# Designing a nanobody against a TlpA family protein

The target is a TlpA disulfide reductase family protein from Oxalobacteraceae.

Target sequence: MTMTLPDSKGQPQKLSQWQGKFLVVNFWATWCAPCVQEMPELSALQNELAAKNIQLLGLGIDSPGNIAEFAEKYKITYPLFAAGMEGTELSRQLGNQAGGLPFTVLIAPDGSLVKSYLGRLKMDELRADITKLTM

Starting nanobody sequence: QVQLQESGGGLVQPGGSLRLSCAASGSVLLFLLMGWYRQAPGKQREQVATIALAGRTNYADSVKGRFTISRDNAKNTVYLQMNSLKPEDTAVYYCNALSLSPSQYLENSWGQGTQVTVSS

Here is the predicted structure of the unmutated complex.
Amino acid sequence: MTMTLPDSKGQPQKLSQWQGKFLVVNFWATWCAPCVQEMPELSALQNELAAKNIQLLGLGIDSPGNIAEFAEKYKITYPLFAAGMEGTELSRQLGNQAGGLPFTVLIAPDGSLVKSYLGRLKMDELRADITKLTM
Amino acid sequence: QVQLQESGGGLVQPGGSLRLSCAASGSVLLFLLMGWYRQAPGKQREQVATIALAGRTNYADSVKGRFTISRDNAKNTVYLQMNSLKPEDTAVYYCNALSLSPSQYLENSWGQGTQVTVSS
Repeated sequence: MTMTLPDSKGQPQKLSQWQGKFLVVNFWATWCAPCVQEMPELSALQNELAAKNIQLLGLGIDSPGNIAEFAEKYKITYPLFAAGMEGTELSRQLGNQAGGLPFTVLIAPDGSLVKSYLGRLKMDELRADITKLTM
Repeated sequence: QVQLQESGGGLVQPGGSLRLSCAASGSVLLFLLMGWYRQAPGKQREQVATIALAGRTNYADSVKGRFTISRDNAKNTVYLQMNSLKPEDTAVYYCNALSLSPSQYLENSWGQGTQVTVSS
């Protein structure tokens, strides 16, 4: 789905399909052992997140081929994007000064960062945080 | 494709102020990071300021306290308020965005640039 051009009245162009959603953005790579361990758990969680209008996204600091191969092998069903070297800089700008992986941020619908996690996620903690932050 | 259009450049006296604007349009799922870079003749392009979707900002040391980046998500526009301008701020200023595209890549997009000239 694509964003439309600005309308004739100069109104802001709407971001497409994910505007206004709570976002879980996960930075990962196929060579990152704790990333590989947590991603099937994240994939299993996605239906629960979607029911709460939460979009899970994976930004891979890896090649598109490696990401596609990983997704097929582990049946990852949430959207994965090839972020390359620019993904590392983006994670730093979002608070990951050390550049470690995995790194996960929760972004509220207004675009504010409401929580971040460095290192392997604990799914019960993530669920509790999401419940508290989406009330 | 994302298109970025800068405006607000011009000629200004030292100590003066300018406000640059960058309006974003086109096919994008989400803008994650927007910013300003500059390039003076004969020099490499350098980061001036960035602002993430989450509001976190980063500034080059040479502009801290003088420049302020801000973002209007409703208008998909990023601004750079430049105060206390110095001759060394003279450069072409480029808008940059990192966005999620429908083709599942993090897309790095650049504007065509706007000239800022600070001269006595």

All complexes here are computed models, and all binding outcomes are predictions drawn from them rather than measurements.

## Design 1: V28L, L33R, R56Y

According to the model, V28L, L33R and R56Y together likely weaken binding greatly. In the starting design, binder Leu33 (CDR1) rests against target Gln93, and binder Arg56 (CDR2) against target Leu94 and Gly95. The variant cannot be placed reliably, and no single substitution can be blamed. The starting design remains the incumbent, the best so far.

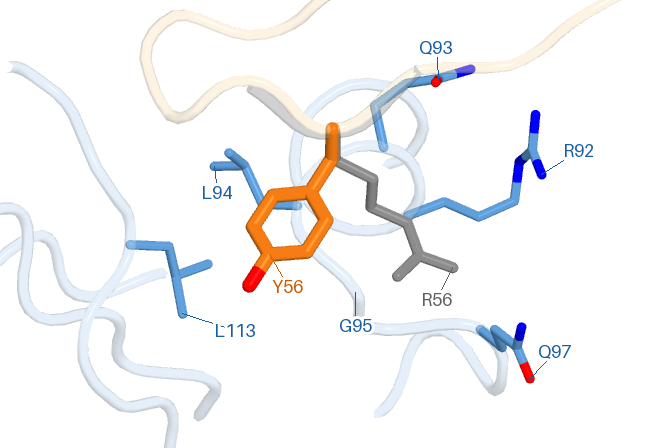
R56Y is overlaid on the starting pose near target Leu94 and Gly95, with the old side chain gray, the new one orange and target residues blue. Dashes in these pictures mark polar contacts in a single prediction; the description keeps to bonds found in a majority of the models.

## Design 2: L29I

For L29I, the predicted effect is negligible. Binder Leu29 in CDR1 touches target Gln17, Trp18 and Phe81. Isoleucine, equally large and nonpolar, keeps both aromatic partners, which may explain the tolerance. The substitution is not kept.

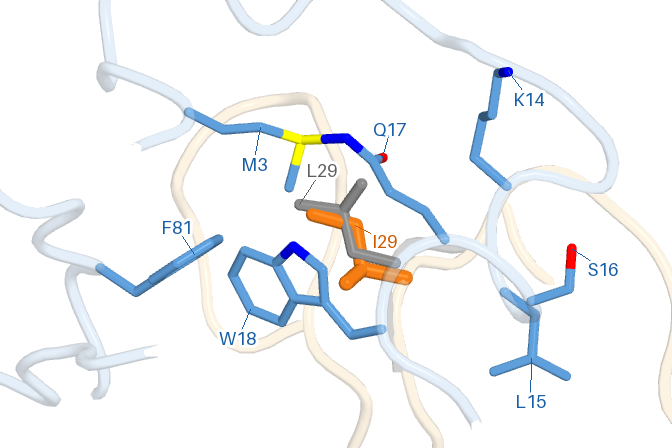
L29I is shown with target Gln17, Trp18 and Phe81.

## Design 3: L100E

With L100E, the binder is expected to hold the target far less tightly. Binder Leu100 in CDR3 nestles among target Trp18, Leu59 and Phe81, whereas the variant has no convincing placement. Burying a carboxylate among these hydrophobic side chains probably strips away its water without supplying a compensating charge. The incumbent stays.

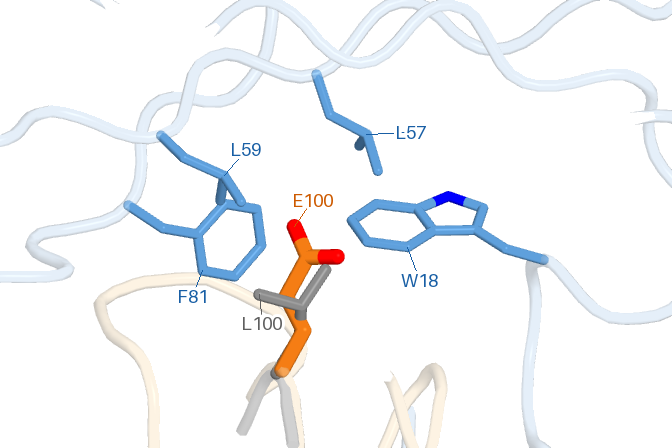
L100E is overlaid on the incumbent's pose beside target Trp18, Leu59 and Phe81.

## Design 4: L98F, L100M, L106R

The model suggests that L98F, L100M and L106R sharply diminish binding. Three CDR3 leucines change at once, including Leu106, which lies against target Ala83, Glu86 and Leu90. Arginine might seem a partner for that glutamate, yet no dependable complex emerges. Disrupted nonpolar packing is a plausible cause, and the leucines stay.

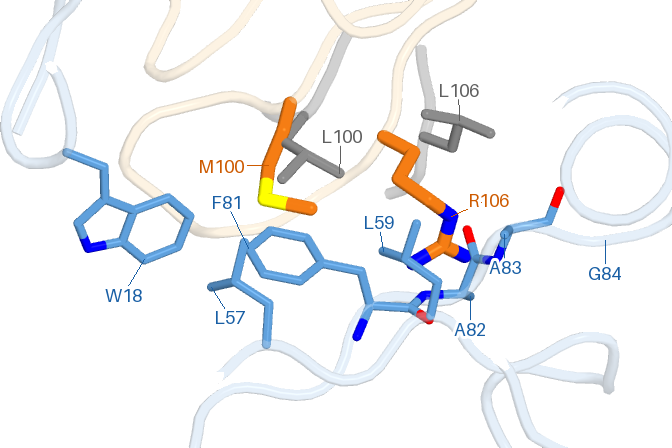
L106R and L100M are overlaid on the incumbent's pose near target Trp18, Phe81 and Ala83.

## Design 5: G26H, T50Y, L106F

For G26H, T50Y and L106F, the computed verdict is strongly detrimental. Binder Gly26 has no consistent partner, but Thr50 in CDR2 hydrogen-bonds to target Gln93. Rings at binder positions 50 and 106 may crowd the target's helical surface, although the variant's position is too uncertain to tell. The incumbent stands.

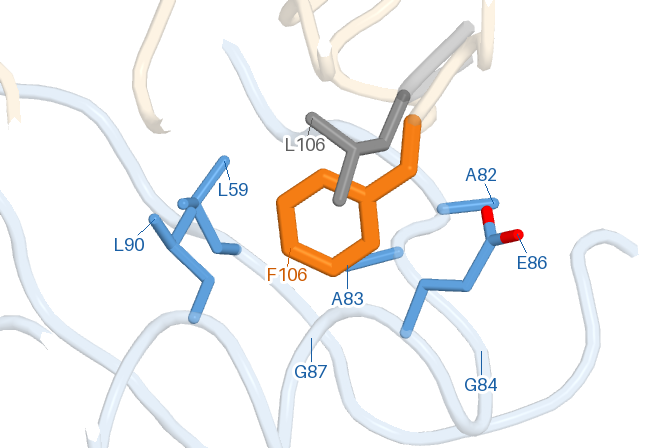
L106F is overlaid on the incumbent's pose beside target Ala83, Glu86 and Leu90.

## Design 6: G26Y, S27Y, S101H

With G26Y, S27Y and S101H, predicted binding is much weaker. Binder Ser27 meets target Thr2, while binder Ser101 only grazes target Phe81. These sparse contacts do not explain why the variant lacks a reliable pose, though three added rings could distort the loops. None is retained.

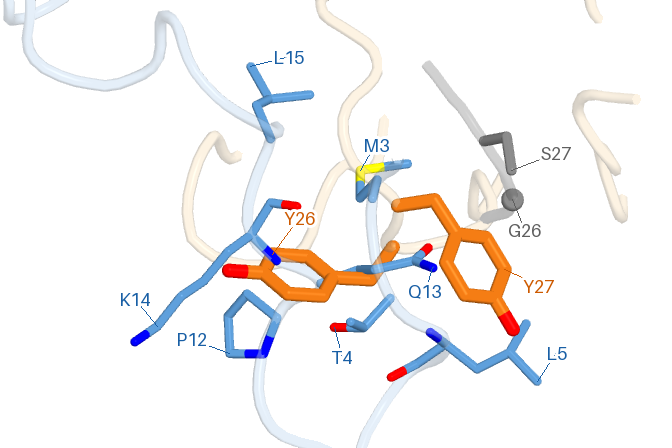
S27Y and G26Y are overlaid on the incumbent's pose near target Met3, Thr4 and Leu15.

## Design 7: G26Y, L32R, L106H

By the model's account, G26Y, L32R and L106H likely reduce binding severely. Binder Leu32 and Leu106 both touch target Leu90. Polar replacements could spoil this hydrophobic cluster, but there is no trustworthy variant complex to inspect. The incumbent is unchanged.

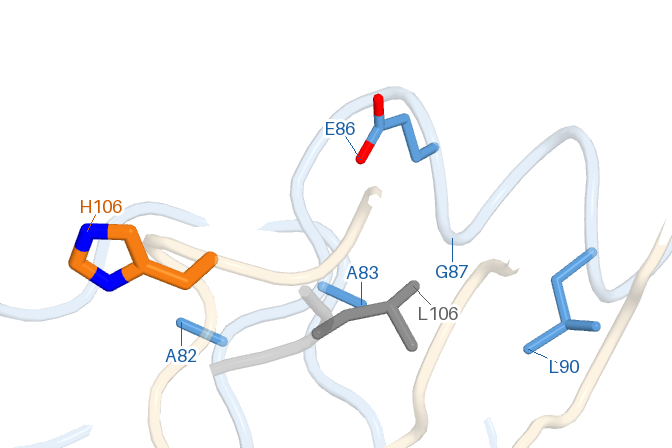
L106H is overlaid on the incumbent's pose beside target Ala82, Glu86 and Leu90.

## Design 8: L30F, R56D, Y105I

The L30F, R56D and Y105I combination is predicted to be highly detrimental. In the incumbent, binder Leu30 meets target Leu23, and binder Tyr105 covers target Pro64 and Ala82. Both side chains change shape while binder position 56 reverses charge, so the cause is unresolved. The variant finds no clear placement and is dropped.

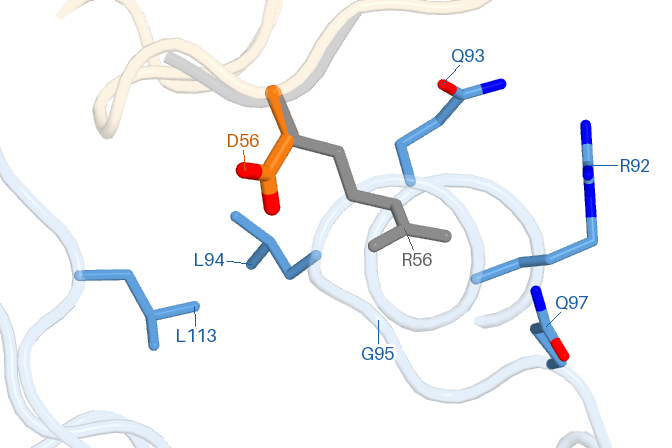
R56D is overlaid on the incumbent's pose near target Gln93, Leu94 and Gly95.

## Design 9: L29F, N58H, L100A

With L29F, N58H and L100A, modelled binding falls steeply. Binder Leu29 and Leu100 share target Trp18 and Phe81, while binder Asn58 merely brushes target Gln93. Alanine may leave a cavity that the new phenylalanine cannot fill, but no credible pose confirms this. The incumbent remains.

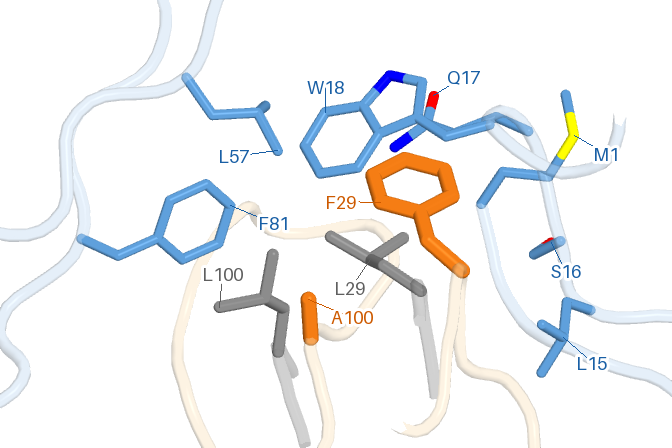
L29F and L100A are overlaid on the incumbent's pose around target Trp18 and Phe81.

## Design 10: L33T, Q104M, Y105W

The model indicates that L33T, Q104M and Y105W greatly weaken binding. Binder Gln104 and Leu106 form backbone hydrogen bonds with target Ala82, on either side of binder Tyr105. A larger ring could disturb this pairing, or threonine could loosen the contact with target Gln93. The variant has no settled pose and is discarded.

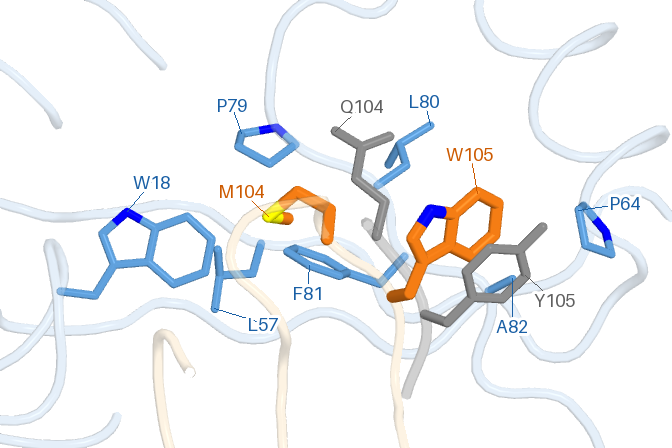
Q104M and Y105W are overlaid on the incumbent's pose near target Pro64, Phe81 and Ala82.

## Design 11: A52V

For A52V, the computed verdict is strongly beneficial. Binder Ala52 in CDR2 scarcely reaches target Gln93 and Leu94, whereas valine presses against Leu94. Its two extra methyl groups probably fill spare room beside this helical leucine. Elsewhere, binder Gln47 gains a hydrogen bond to target Gln93, and binder Ala54 loses contact with target Leu113. Made alone, the substitution accounts for the gain, and this design becomes the incumbent.

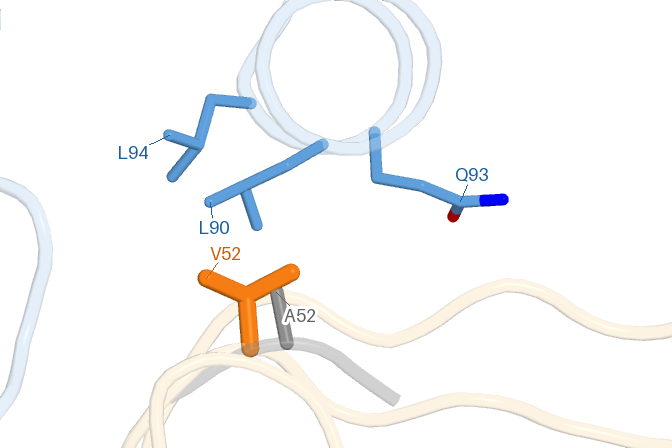
A52V is shown with target Leu90, Gln93 and Leu94.

## Design 12: R56F, L100F, N108H

With R56F, L100F and N108H, the expected affinity is far lower. In the incumbent, binder Arg56 hydrogen-bonds to the backbone of target Gln93, and binder Asn108 touches target Glu86. A phenyl group cannot replace arginine as a donor, and at binder position 100 it may fit poorly against target Trp18 and Phe81. No reliable pose distinguishes these possibilities, and the A52V design stays.

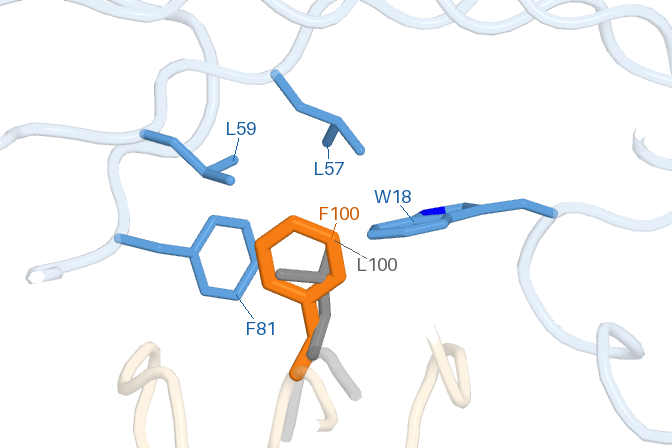
L100F is shown with target Trp18, Leu57, Leu59 and Phe81.

## Design 13: L29I, F31L, Q104R

According to the model, L29I, F31L and Q104R likely enhance binding. CDR1 now pairs its backbone with that of a target loop: binder Ile29 bonds to target Gln17 and Trp18, and binder Val28 to target Leu15 and Gln17. Binder Leu31 makes a backbone hydrogen bond to target Ser16, which phenylalanine only skimmed. In CDR3, Arg104 keeps the backbone bond to target Ala82 and adds packing against Pro79 and Phe81.

These gains apparently outweigh the contacts that binder Leu33, Gln47 and Asn58 lose with target Gln93. L29I alone was neutral in the starting design, so the benefit probably involves the other substitutions or their combination. All three join A52V in the new incumbent.

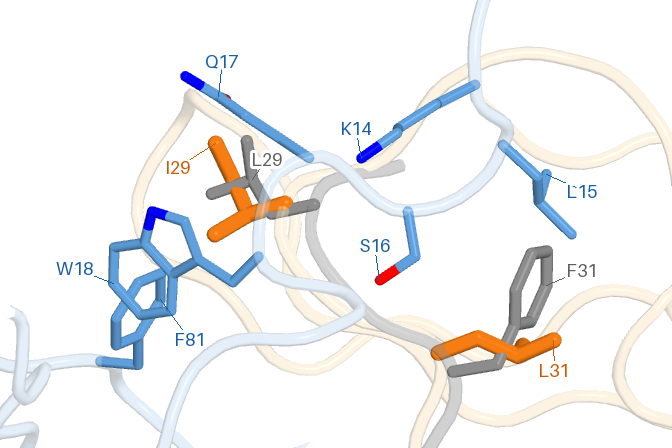
L29I and F31L are shown with target Ser16, Gln17, Trp18 and Phe81.

## Design 14: L30V, R104D, L106Y

For L30V, R104D and L106Y, the prediction is a large loss. Shorter side chains may withdraw binder position 30 from target Trp18 and Leu23, and binder position 104 from target Pro79 and Phe81. Tyrosine meanwhile adds bulk near target Ala83. The variant cannot be positioned with confidence, and the incumbent holds.

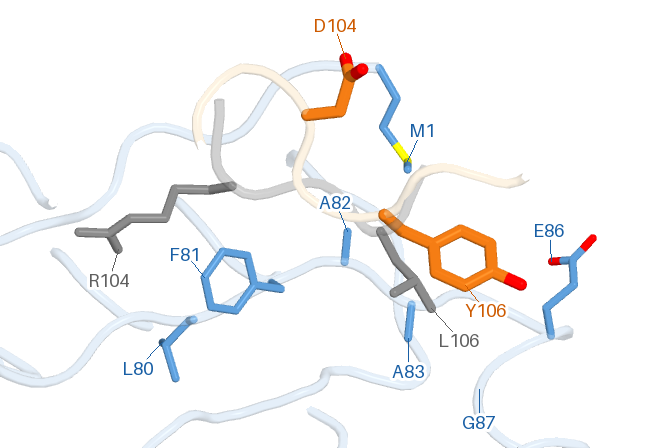
L106Y and R104D are shown with target Phe81, Ala82, Ala83 and Glu86.

## Design 15: L32M, L53I, A54G

With L32M, L53I and A54G, the binder is predicted to hold the target more tightly. Binder Met32 and Ile53 keep their predecessors' partners, target Leu90 and Ile107 respectively. Where binder Ala54 leaned on target Leu113 in the incumbent, glycine forms backbone hydrogen bonds with target Gly111 and Leu113. Its flexibility may let CDR2 approach more closely, though its contribution is not isolated.

Binder Asn58 also regains its bond to target Gln93, and binder Leu106 its contact with target Leu90. This design becomes the incumbent.

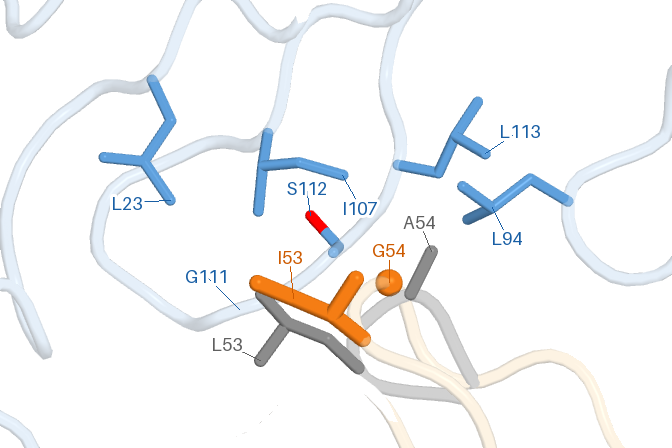
A54G and L53I are shown with target Ile107, Gly111 and Leu113.

## Design 16: L30D

The model suggests that L30D drastically diminishes binding. Binder Leu30 lies against target Trp18 and Leu23, and the aspartate variant has no dependable pose. As with L100E, the likely cause is a charge placed on a hydrophobic surface. The incumbent is retained.

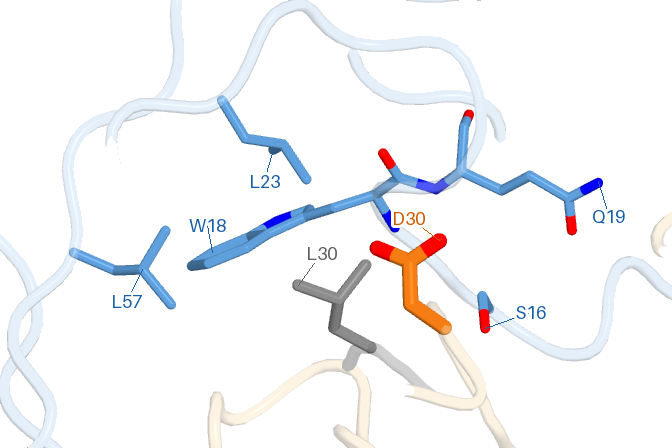
L30D is overlaid on the incumbent's pose beside target Trp18 and Leu23.

## The resulting binder

Design 15 is the best overall and is predicted to bind far better than the start. It carries L29I, F31L, L32M, A52V, L53I, A54G and Q104R.

Final sequence: QVQLQESGGGLVQPGGSLRLSCAASGSVILLMLMGWYRQAPGKQREQVATIVIGGRTNYADSVKGRFTISRDNAKNTVYLQMNSLKPEDTAVYYCNALSLSPSRYLENSWGQGTQVTVSS

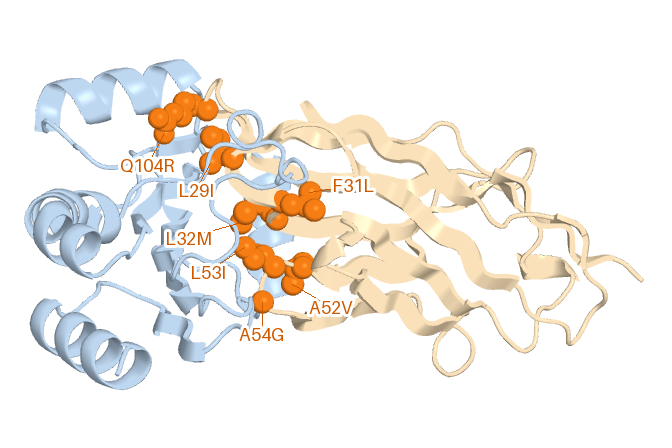
The final complex shows the target in pale blue and the binder in pale orange, with side chains that differ from the start as orange spheres.

## What this target wants from a binder

The predictions favor medium-sized aliphatic side chains against the target's hydrophobic surface. Binder Ile29, Leu30 and Leu100 cover target Trp18, Leu23, Leu59 and Phe81. Binder Met32, Leu33 and Leu106 surround target Leu90, while binder Val52 and Ile53 meet target Leu94 and Ile107. Valine at position 52 is the only gain traced to a single substitution.

Around this packing, the favored models use backbone hydrogen bonds from all three loops: CDR1 to target Leu15 through Trp18, Gly54 to target Gly111 and Leu113, and Arg104 and Leu106 to target Ala82. They also keep polar binder residues at positions 50, 56 and 58 for target Gln93, and at 108 for target Glu86.

The predictions argue most clearly against acidic residues at binder positions 30 and 100. They also disfavor replacing binder Arg56 or Leu106 and adding aromatic bulk to the loops, although that evidence comes only from combined substitutions.